Student: The target is the chi subunit of DNA polymerase III from Gammaproteobacteria: MTHVDFYVLDTTDETARLRAVCRLAQDVFSAARQLHIHTQDAPQTQRLDSLLWTFQDISFLPHAVAQTGTRTAPITLRHDYTPEAGIDVLINLAVEPPAFFSQFERVIEIVDEQPAVRKAGRTRYRFYRDRGYPLQHHPLNA

The starting design is a 66-residue minibinder: NILVTEIFILETRLEGLEEKLRELKEMLKNGEGSAFMLKEQIEDVKEQMKETKKKLKEVKEAYAAQ

The predicted pose of the binder on its target:
């Protein structure tokens, strides 16, 4: 059964939100779980890919932009892409829950104080709750 | 900030209650189902909205006082 975790940031800075994604990705990697990050669009994919590379000086977050038909890194990210089955955790950065969300054991949602992000987050929260998925919320520092 | 998170949850709950109220009122207007049961459900939703708005005001005041 898919479990959903909402992380709520006290920021309106998109870069701070994406850096928080990097910190969450590190936590998932440290727990030896495979992660896919579903991004909204190509610019967000490129920006997050760059941040994952430069996240720490001695970075040990092996990642790759997802490609059809390959299992590449323990962390993959992409927009407009359906990941293969067997990945443990999804981080969703898109407005809508991706159609494939229920194939993951855990879905991580990240919302902040940006009006559009906050509004879309409320809609996704109700989407999961109305369908009976286990749902938890956590504060997160920017 | 735990208060920002609480505000997010309360706003989400209130938004859901508002939607449910609109749906119940539309059902009553269209003669769908039991009018007695719909009116009871409408009053229950209104009471939950009142409680949620009160708590939301309290948490927002606490946040503003930080």
């Amino acid at each position: 059964m898919t479990h959903v975790d909402f992380y709520v940031l006290d920021t309106t800075d998109e870069t701070a939100r994406l850096r928080a994604v990097c910190r969450l990705a590190q936590d998932v990697f440290s727990a030896a779980r495979q992660l896919h990050i579903h991004t909204q669009d190509a610019p967000q994919t490129q920006r997050l890919d760059s941040l994952l590379w430069t996240f720490q000086d001695i970075s040990f977050l092996p990642h790759a932009v997802a490609q059809t038909g390959t299992r590449t890194a323990p962390i993959t990210l992409r927009h407009d892409y359906t990941p293969e089955a067997g990945i443990d955790v999804l981080i969703n950065l898109a407005v809508e829950p991706p159609a494939f969300f229920s194939q993951f054991e855990r879905v991580i949602e990240i919302v902040d104080e940006q009006p559009a992000v906050r509004k879309a987050g409320r809609t996704r929260y109700r989407f999961y709750r109305d369908r009976g998925y286990p749902l938890q919320h956590h504060p997160l520092n920017a | 900030n735990i208060l920002v998170t609480e505000i997010f949850i309360l706003e989400t709950r209130l938004e859901g209650l508002e939607e449910k109220l609109r749906e119940l009122k539309e059902m009553l207007k269209n003669g769908e189902g039991s009018a007695f049961m719909l009116k009871e459900q409408i009053e229950d939703v209104k009471e939950q909205m009142k409680e949620t708005k009160k708590k939301l005001k309290e948490v927002k005041e606490a946040y503003a006082a930080q």

Where do they meet?

Tutor: The binder's first helix lies across target strand residues, including Phe6, Val8, Val111 and His137, and a helical stretch bearing Tyr125 and the positively charged Arg118, Lys119, Arg122, Arg126 and Arg129. All structures and outcomes here are predictions, with no measured affinities behind them.

Student: With the starting design as the reference, what does T5Q+I9Y+E19W do?

Tutor: Binder Thr5 rests against target Val8, His137 and Pro139, Ile9 touches target Tyr125 and His137, and Glu19 forms a salt bridge with target Arg126. The variant is computed to be strongly unfavorable. It has no reliable placement on the target, so its contacts are unknown. Larger side chains may crowd the interface, and tryptophan cannot keep the salt bridge, but no single swap can be blamed.

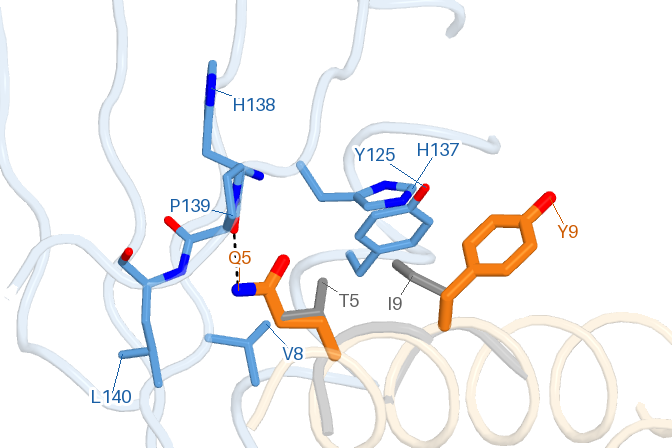
T5Q+I9Y near target Val8, Tyr125, His137 and Pro139, with old side chains gray, new ones orange and target residues blue. Here and below, any dashes link polar atoms that lie close in one sampled model; a bond that most other predictions lack is treated as absent in the text.

Student: What about T5M+I7D+E15Q?

Tutor: Besides Thr5, this changes binder Ile7, which grazes target Arg118, and Glu15, which forms salt bridges with target Arg122 and Arg126. The combination is computed to be highly unfavorable, and no dependable pose emerges. Removing the charge of Glu15 is a plausible cause, though either other swap could contribute.

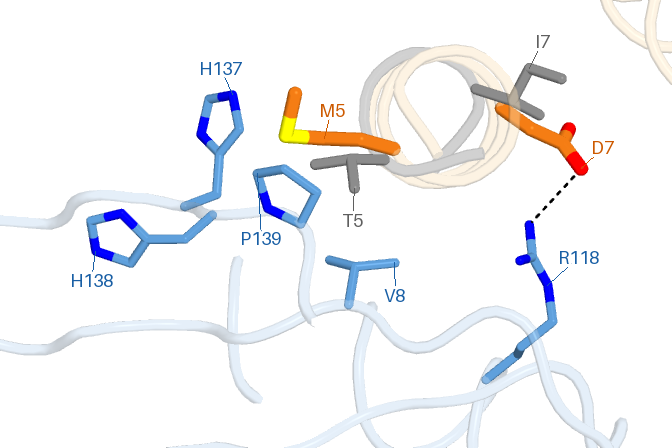
T5M+I7D beside target Val8, Arg118, His137 and Pro139.

Student: And F8W+E15Y+G16E?

Tutor: Binder Phe8 nestles among target Phe6, Val8, Val111, Gly121 and Arg122. Glu15 pairs with its arginines, and Gly16 only brushes target Arg126. Together the swaps are computed to be very unfavorable, leaving the binder's position uncertain. Tryptophan may be too large for that pocket, and the added glutamate may not make up for the one removed.

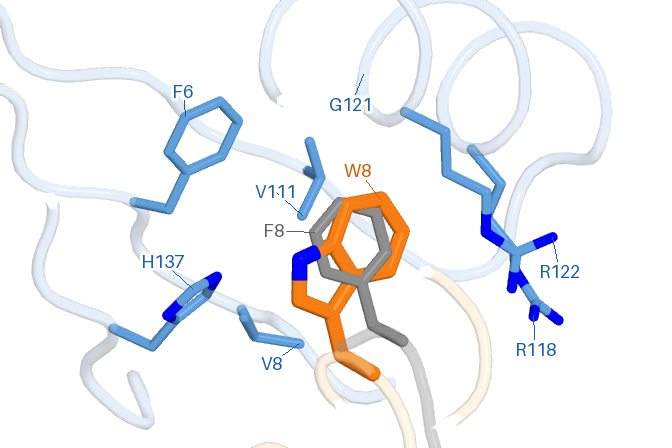
F8W among target Phe6, Val8, Val111, Gly121 and Arg122.

Student: What happens with E11I alone?

Tutor: Binder Glu11 makes a salt bridge with target Arg118. Replacing it is computed to be strongly unfavorable, with no convincing bound arrangement. Isoleucine suits a helix reasonably well but offers arginine no opposite charge, so the lost pairing is the likely reason.

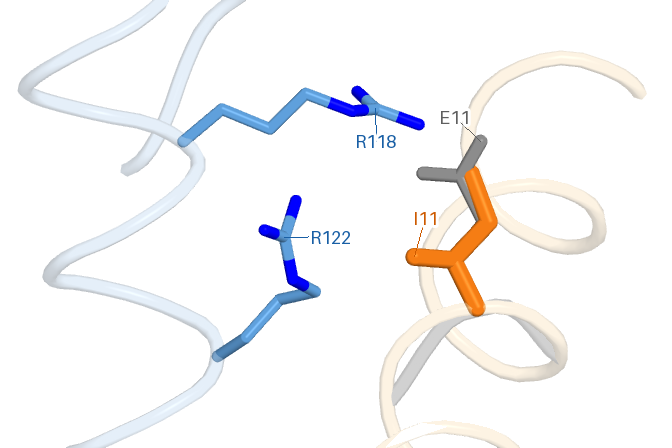
E11I laid onto the earlier design's pose, with target Arg118 and Arg122.

Student: How does K54A fare?

Tutor: Lys54, on the binder's second helix, has no lasting contact with the target. The swap is computed to be about neutral, and the reference stays. Alanine makes no steady contact either, which suggests this side chain matters little to the interface.

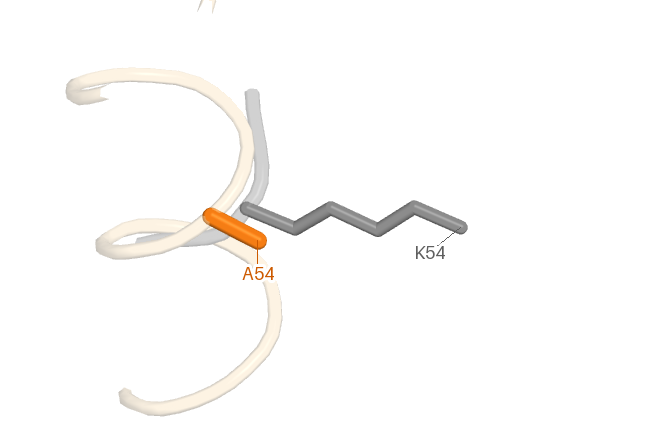
K54A on the binder, with no target residue near enough to draw.

Student: What about T5P+T12A+K39R?

Tutor: Binder Thr5 sits on target Val8, His137 and Pro139, while Thr12 lies against target Arg122, Tyr125 and Arg126. Lys39, on the binder's second helix, has no regular target partner. This variant is computed to be favorable and becomes the reference, carrying all three swaps forward.

Pro5 keeps threonine's partners and adds target His138, Ala12 retains only Arg122, and Arg39 stays off the interface. Elsewhere, binder Glu15 gains a salt bridge to target Lys119, binder Val4 trades target Glu113 for Val8, and binder Asn1 leaves target Asp10. Proline is often tolerated near the start of a helix, and its ring may fit the strands well, while alanine may let the helix settle differently. Their contributions cannot be separated here.

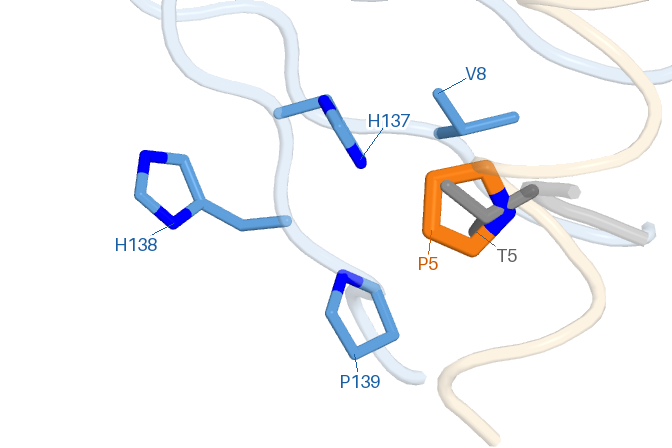
T5P against target Val8, His137, His138 and Pro139.

Student: From that reference, what does I9V+E18Q+K60R do?

Tutor: Binder Ile9 touches target Tyr125 and His137, whereas binder Glu18 and Lys60 make no consistent target contact. The result is computed to be essentially unchanged, so these swaps are not kept. Val9 holds the same partners, Gln18 and Arg60 find none, and binder Ala12 now reaches Tyr125. The shorter side chain seems tolerated, although opposing effects could be cancelling.

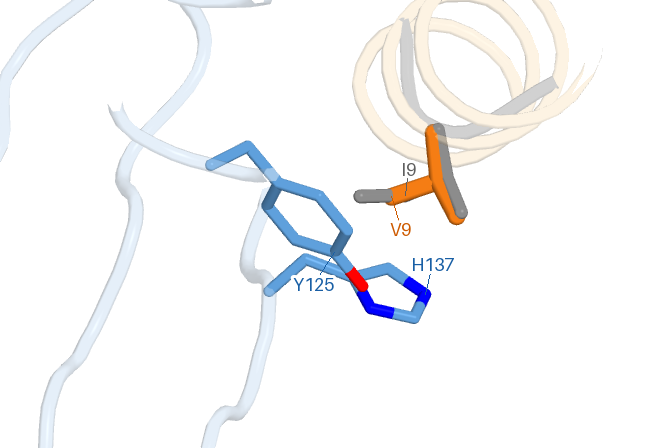
I9V beside target Tyr125 and His137.

Student: And V4F?

Tutor: Binder Val4 lies against target Val8 and the loop residue Asp10. Phenylalanine there is computed to be unfavorable. It keeps those neighbors and also reaches target Leu9 and Glu113, so more contact need not mean a better design. Perhaps a large nonpolar ring is poorly suited to this acidic edge.

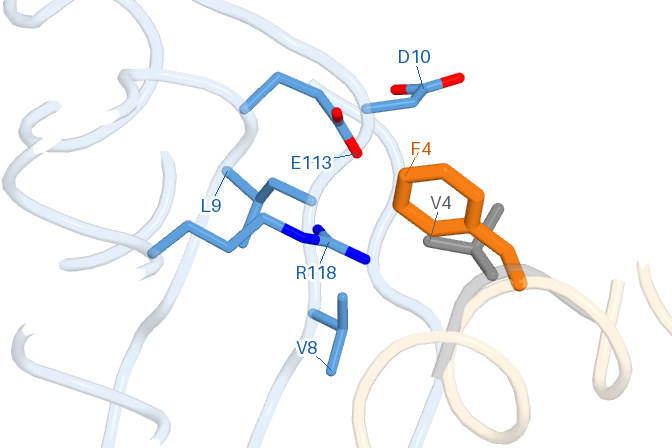
V4F with target Val8, Leu9, Asp10 and Glu113.

Student: What does V4H do at the same spot?

Tutor: It replaces the same valine beside target Val8 and Asp10, and it too is computed to be unfavorable. Histidine touches target Val8, Leu9 and Asp10 and forms a hydrogen bond to Glu113. Since polar and nonpolar rings both lose to valine, size or shape is a likelier explanation than polarity alone.

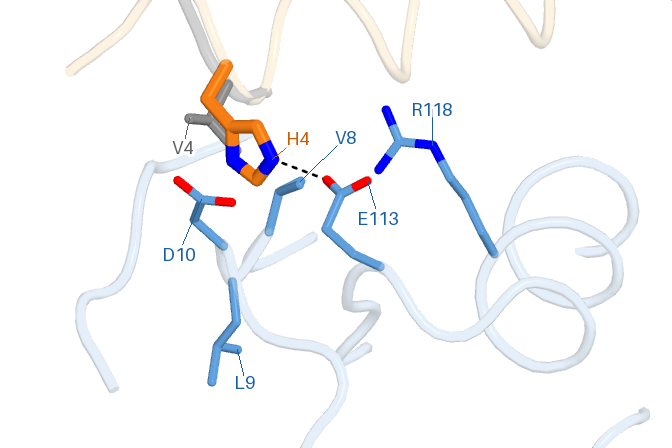
V4H with target Val8, Leu9, Asp10 and Glu113.

Student: How about P5I?

Tutor: Binder Pro5 rests on target Val8, His137, His138 and Pro139. The swap is computed to be sharply unfavorable. Isoleucine meets the same residues, but binder Val4 and Phe8 both lose contact with target Val8, while binder Glu11 gains a salt bridge to target Arg122. The branched side chain may prop the helix away from the strand. That fits the poor showing of the variants with glutamine or methionine here, though those carry other swaps.

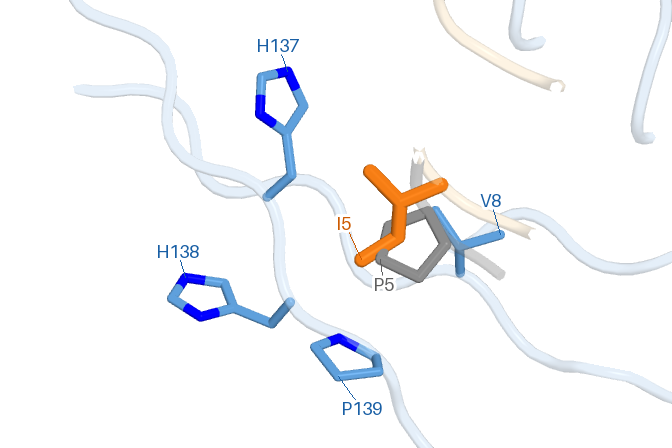
P5I against target Val8, His137, His138 and Pro139.

Student: What comes of V45A?

Tutor: Val45 is on the binder's second helix, without a stable target contact. The change is computed to be roughly neutral and is not carried forward. Ala45 also stays clear of the target. Binder Ala12 picks up target Tyr125, apparently without much benefit.

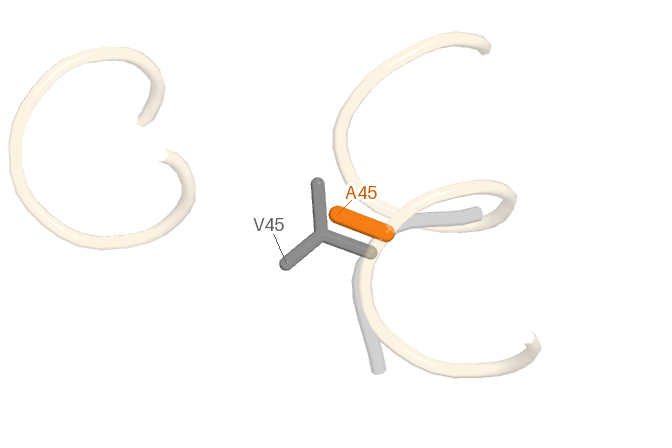
V45A on the binder, with no target residue within drawing range.

Student: And F8D+E11R+Y63M?

Tutor: In this reference, binder Phe8 is surrounded by target Phe6, Val8, Val111, Arg118, Gly121, Arg122 and Tyr125. Binder Glu11 pairs with Arg118, and Tyr63, on the second helix, forms a hydrogen bond to target Asp10. The variant is computed to be heavily unfavorable and yields no trustworthy pose. Each swap is suspect: aspartate brings charge to a largely nonpolar pocket, arginine would face another arginine, and methionine lacks tyrosine's hydroxyl.

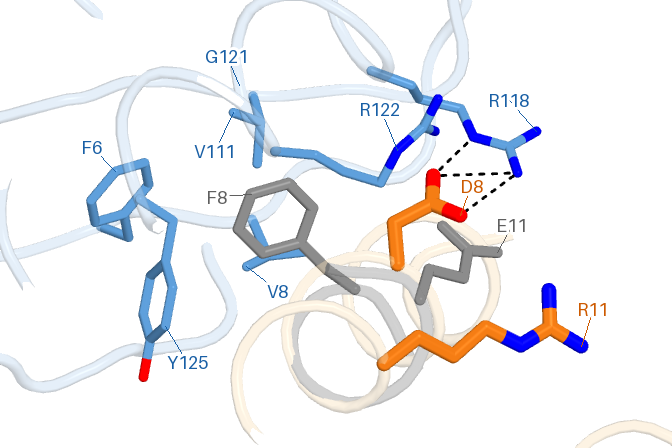
F8D+E11R near target Phe6, Val8, Val111, Arg118 and Arg122.

Student: What does R13M do?

Tutor: Binder Arg13 sits close to target Arg129, positive beside positive. Methionine is computed to be favorable, and this variant becomes the reference. Met13 lies against target Tyr125 and Arg129, while binder Ala12 gains contact with Tyr125 and a backbone hydrogen bond to target Arg126. The swap probably relieves repulsion while supplying a flexible nonpolar chain that suits the tyrosine ring and the arginine's hydrocarbon stem.

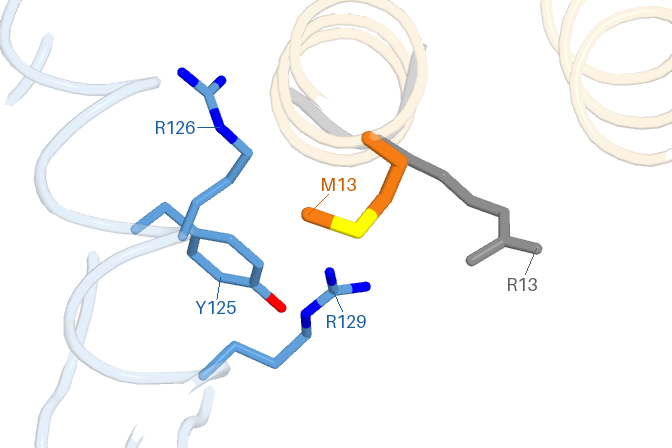
R13M beside target Tyr125, Arg126 and Arg129.

Student: How does E15Y fare by itself?

Tutor: Binder Glu15 forms salt bridges with target Lys119, Arg122 and Arg126, and also lies along those arginines. The swap is computed to be very unfavorable, with no well-defined docking. Tyrosine can stack against arginine, but that apparently cannot replace the negative charge. This supports the suspicion that losing Glu15 also hurts the earlier combinations containing E15Q or E15Y.

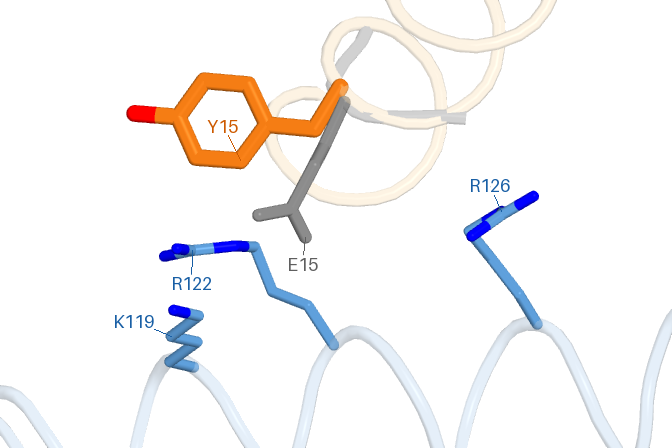
E15Y with target Lys119, Arg122 and Arg126.

Student: And I9V by itself?

Tutor: Binder Ile9 still contacts target Tyr125 and His137. Here valine is computed to be favorable, so it joins the reference. Its partners are the same, so the contacts do not explain the gain. The earlier neutral variant includes E18Q+K60R and still has Arg13. Either those companion swaps mask a benefit, or valine fits better once Met13 shares Tyr125.

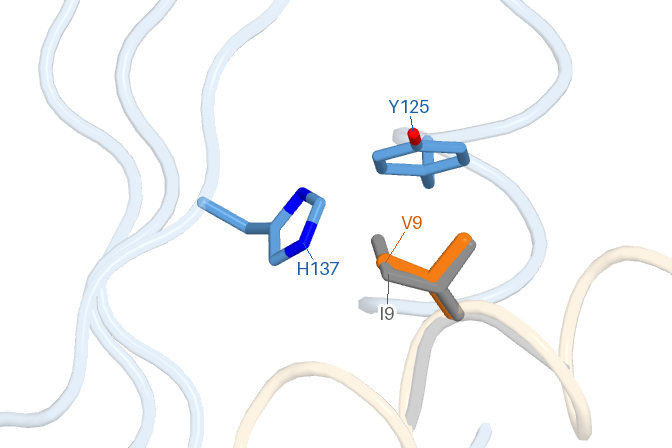
I9V next to target Tyr125 and His137.

Student: What about F8L?

Tutor: Binder Phe8 occupies the pocket between target Phe6, Val8 and Val111 on the strands and Arg118, Gly121, Arg122 and Tyr125 on the helix. Leucine is computed to be strongly unfavorable, and the binder cannot be placed with confidence. Nonpolar character alone seems insufficient, and the pocket probably needs the reach and flat shape of the phenyl ring. The variants containing tryptophan or aspartate are consistent with that reading.

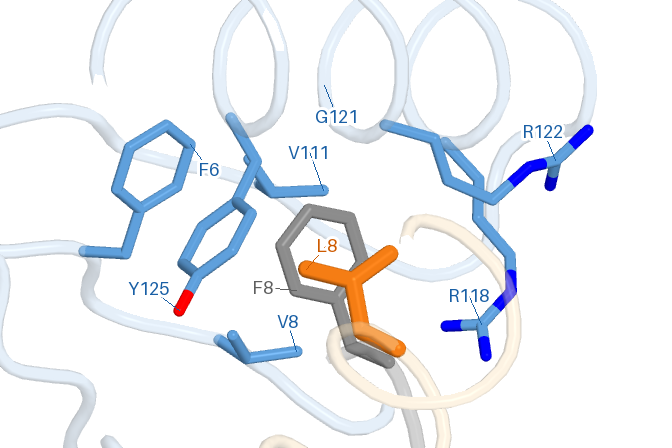
F8L among target Phe6, Val8, Val111, Gly121 and Tyr125.

Student: Which design comes out best overall?

Tutor: The one carrying T5P+I9V+T12A+R13M+K39R, which is computed to be far more favorable than the start and has a confidently predicted interface: NILVPEIFVLEAMLEGLEEKLRELKEMLKNGEGSAFMLREQIEDVKEQMKETKKKLKEVKEAYAAQ

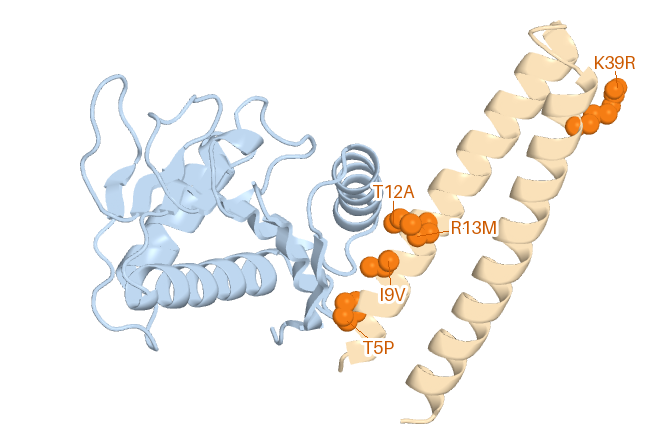
The whole final complex, with the target pale blue, the binder pale orange and side chains that differ from the start as orange spheres.

Student: So what does this target want from a binder?

Tutor: The predictions favor a helix with phenylalanine at position 8, seated between the target's strands and helix, and compact residues around it. Binder Val4 and Pro5 cover target Val8, with the proline also meeting His137 through Pro139. Binder Val9 and Ala12 flank target Tyr125, although alanine's own contribution is never isolated. At position 13, facing target Arg129, methionine is preferred to a positive charge.

They also favor acidic side chains along the target's basic helix: binder Glu11 for Arg118, and Glu15 for Lys119, Arg122 and Arg126. Binder Glu19 and Tyr63 add modelled polar contacts with target Arg126 and Asp10, respectively, though neither is changed alone. The swaps to avoid are rings at position 4, isoleucine for Pro5, replacements for Phe8, and any that remove the charge of Glu11 or Glu15.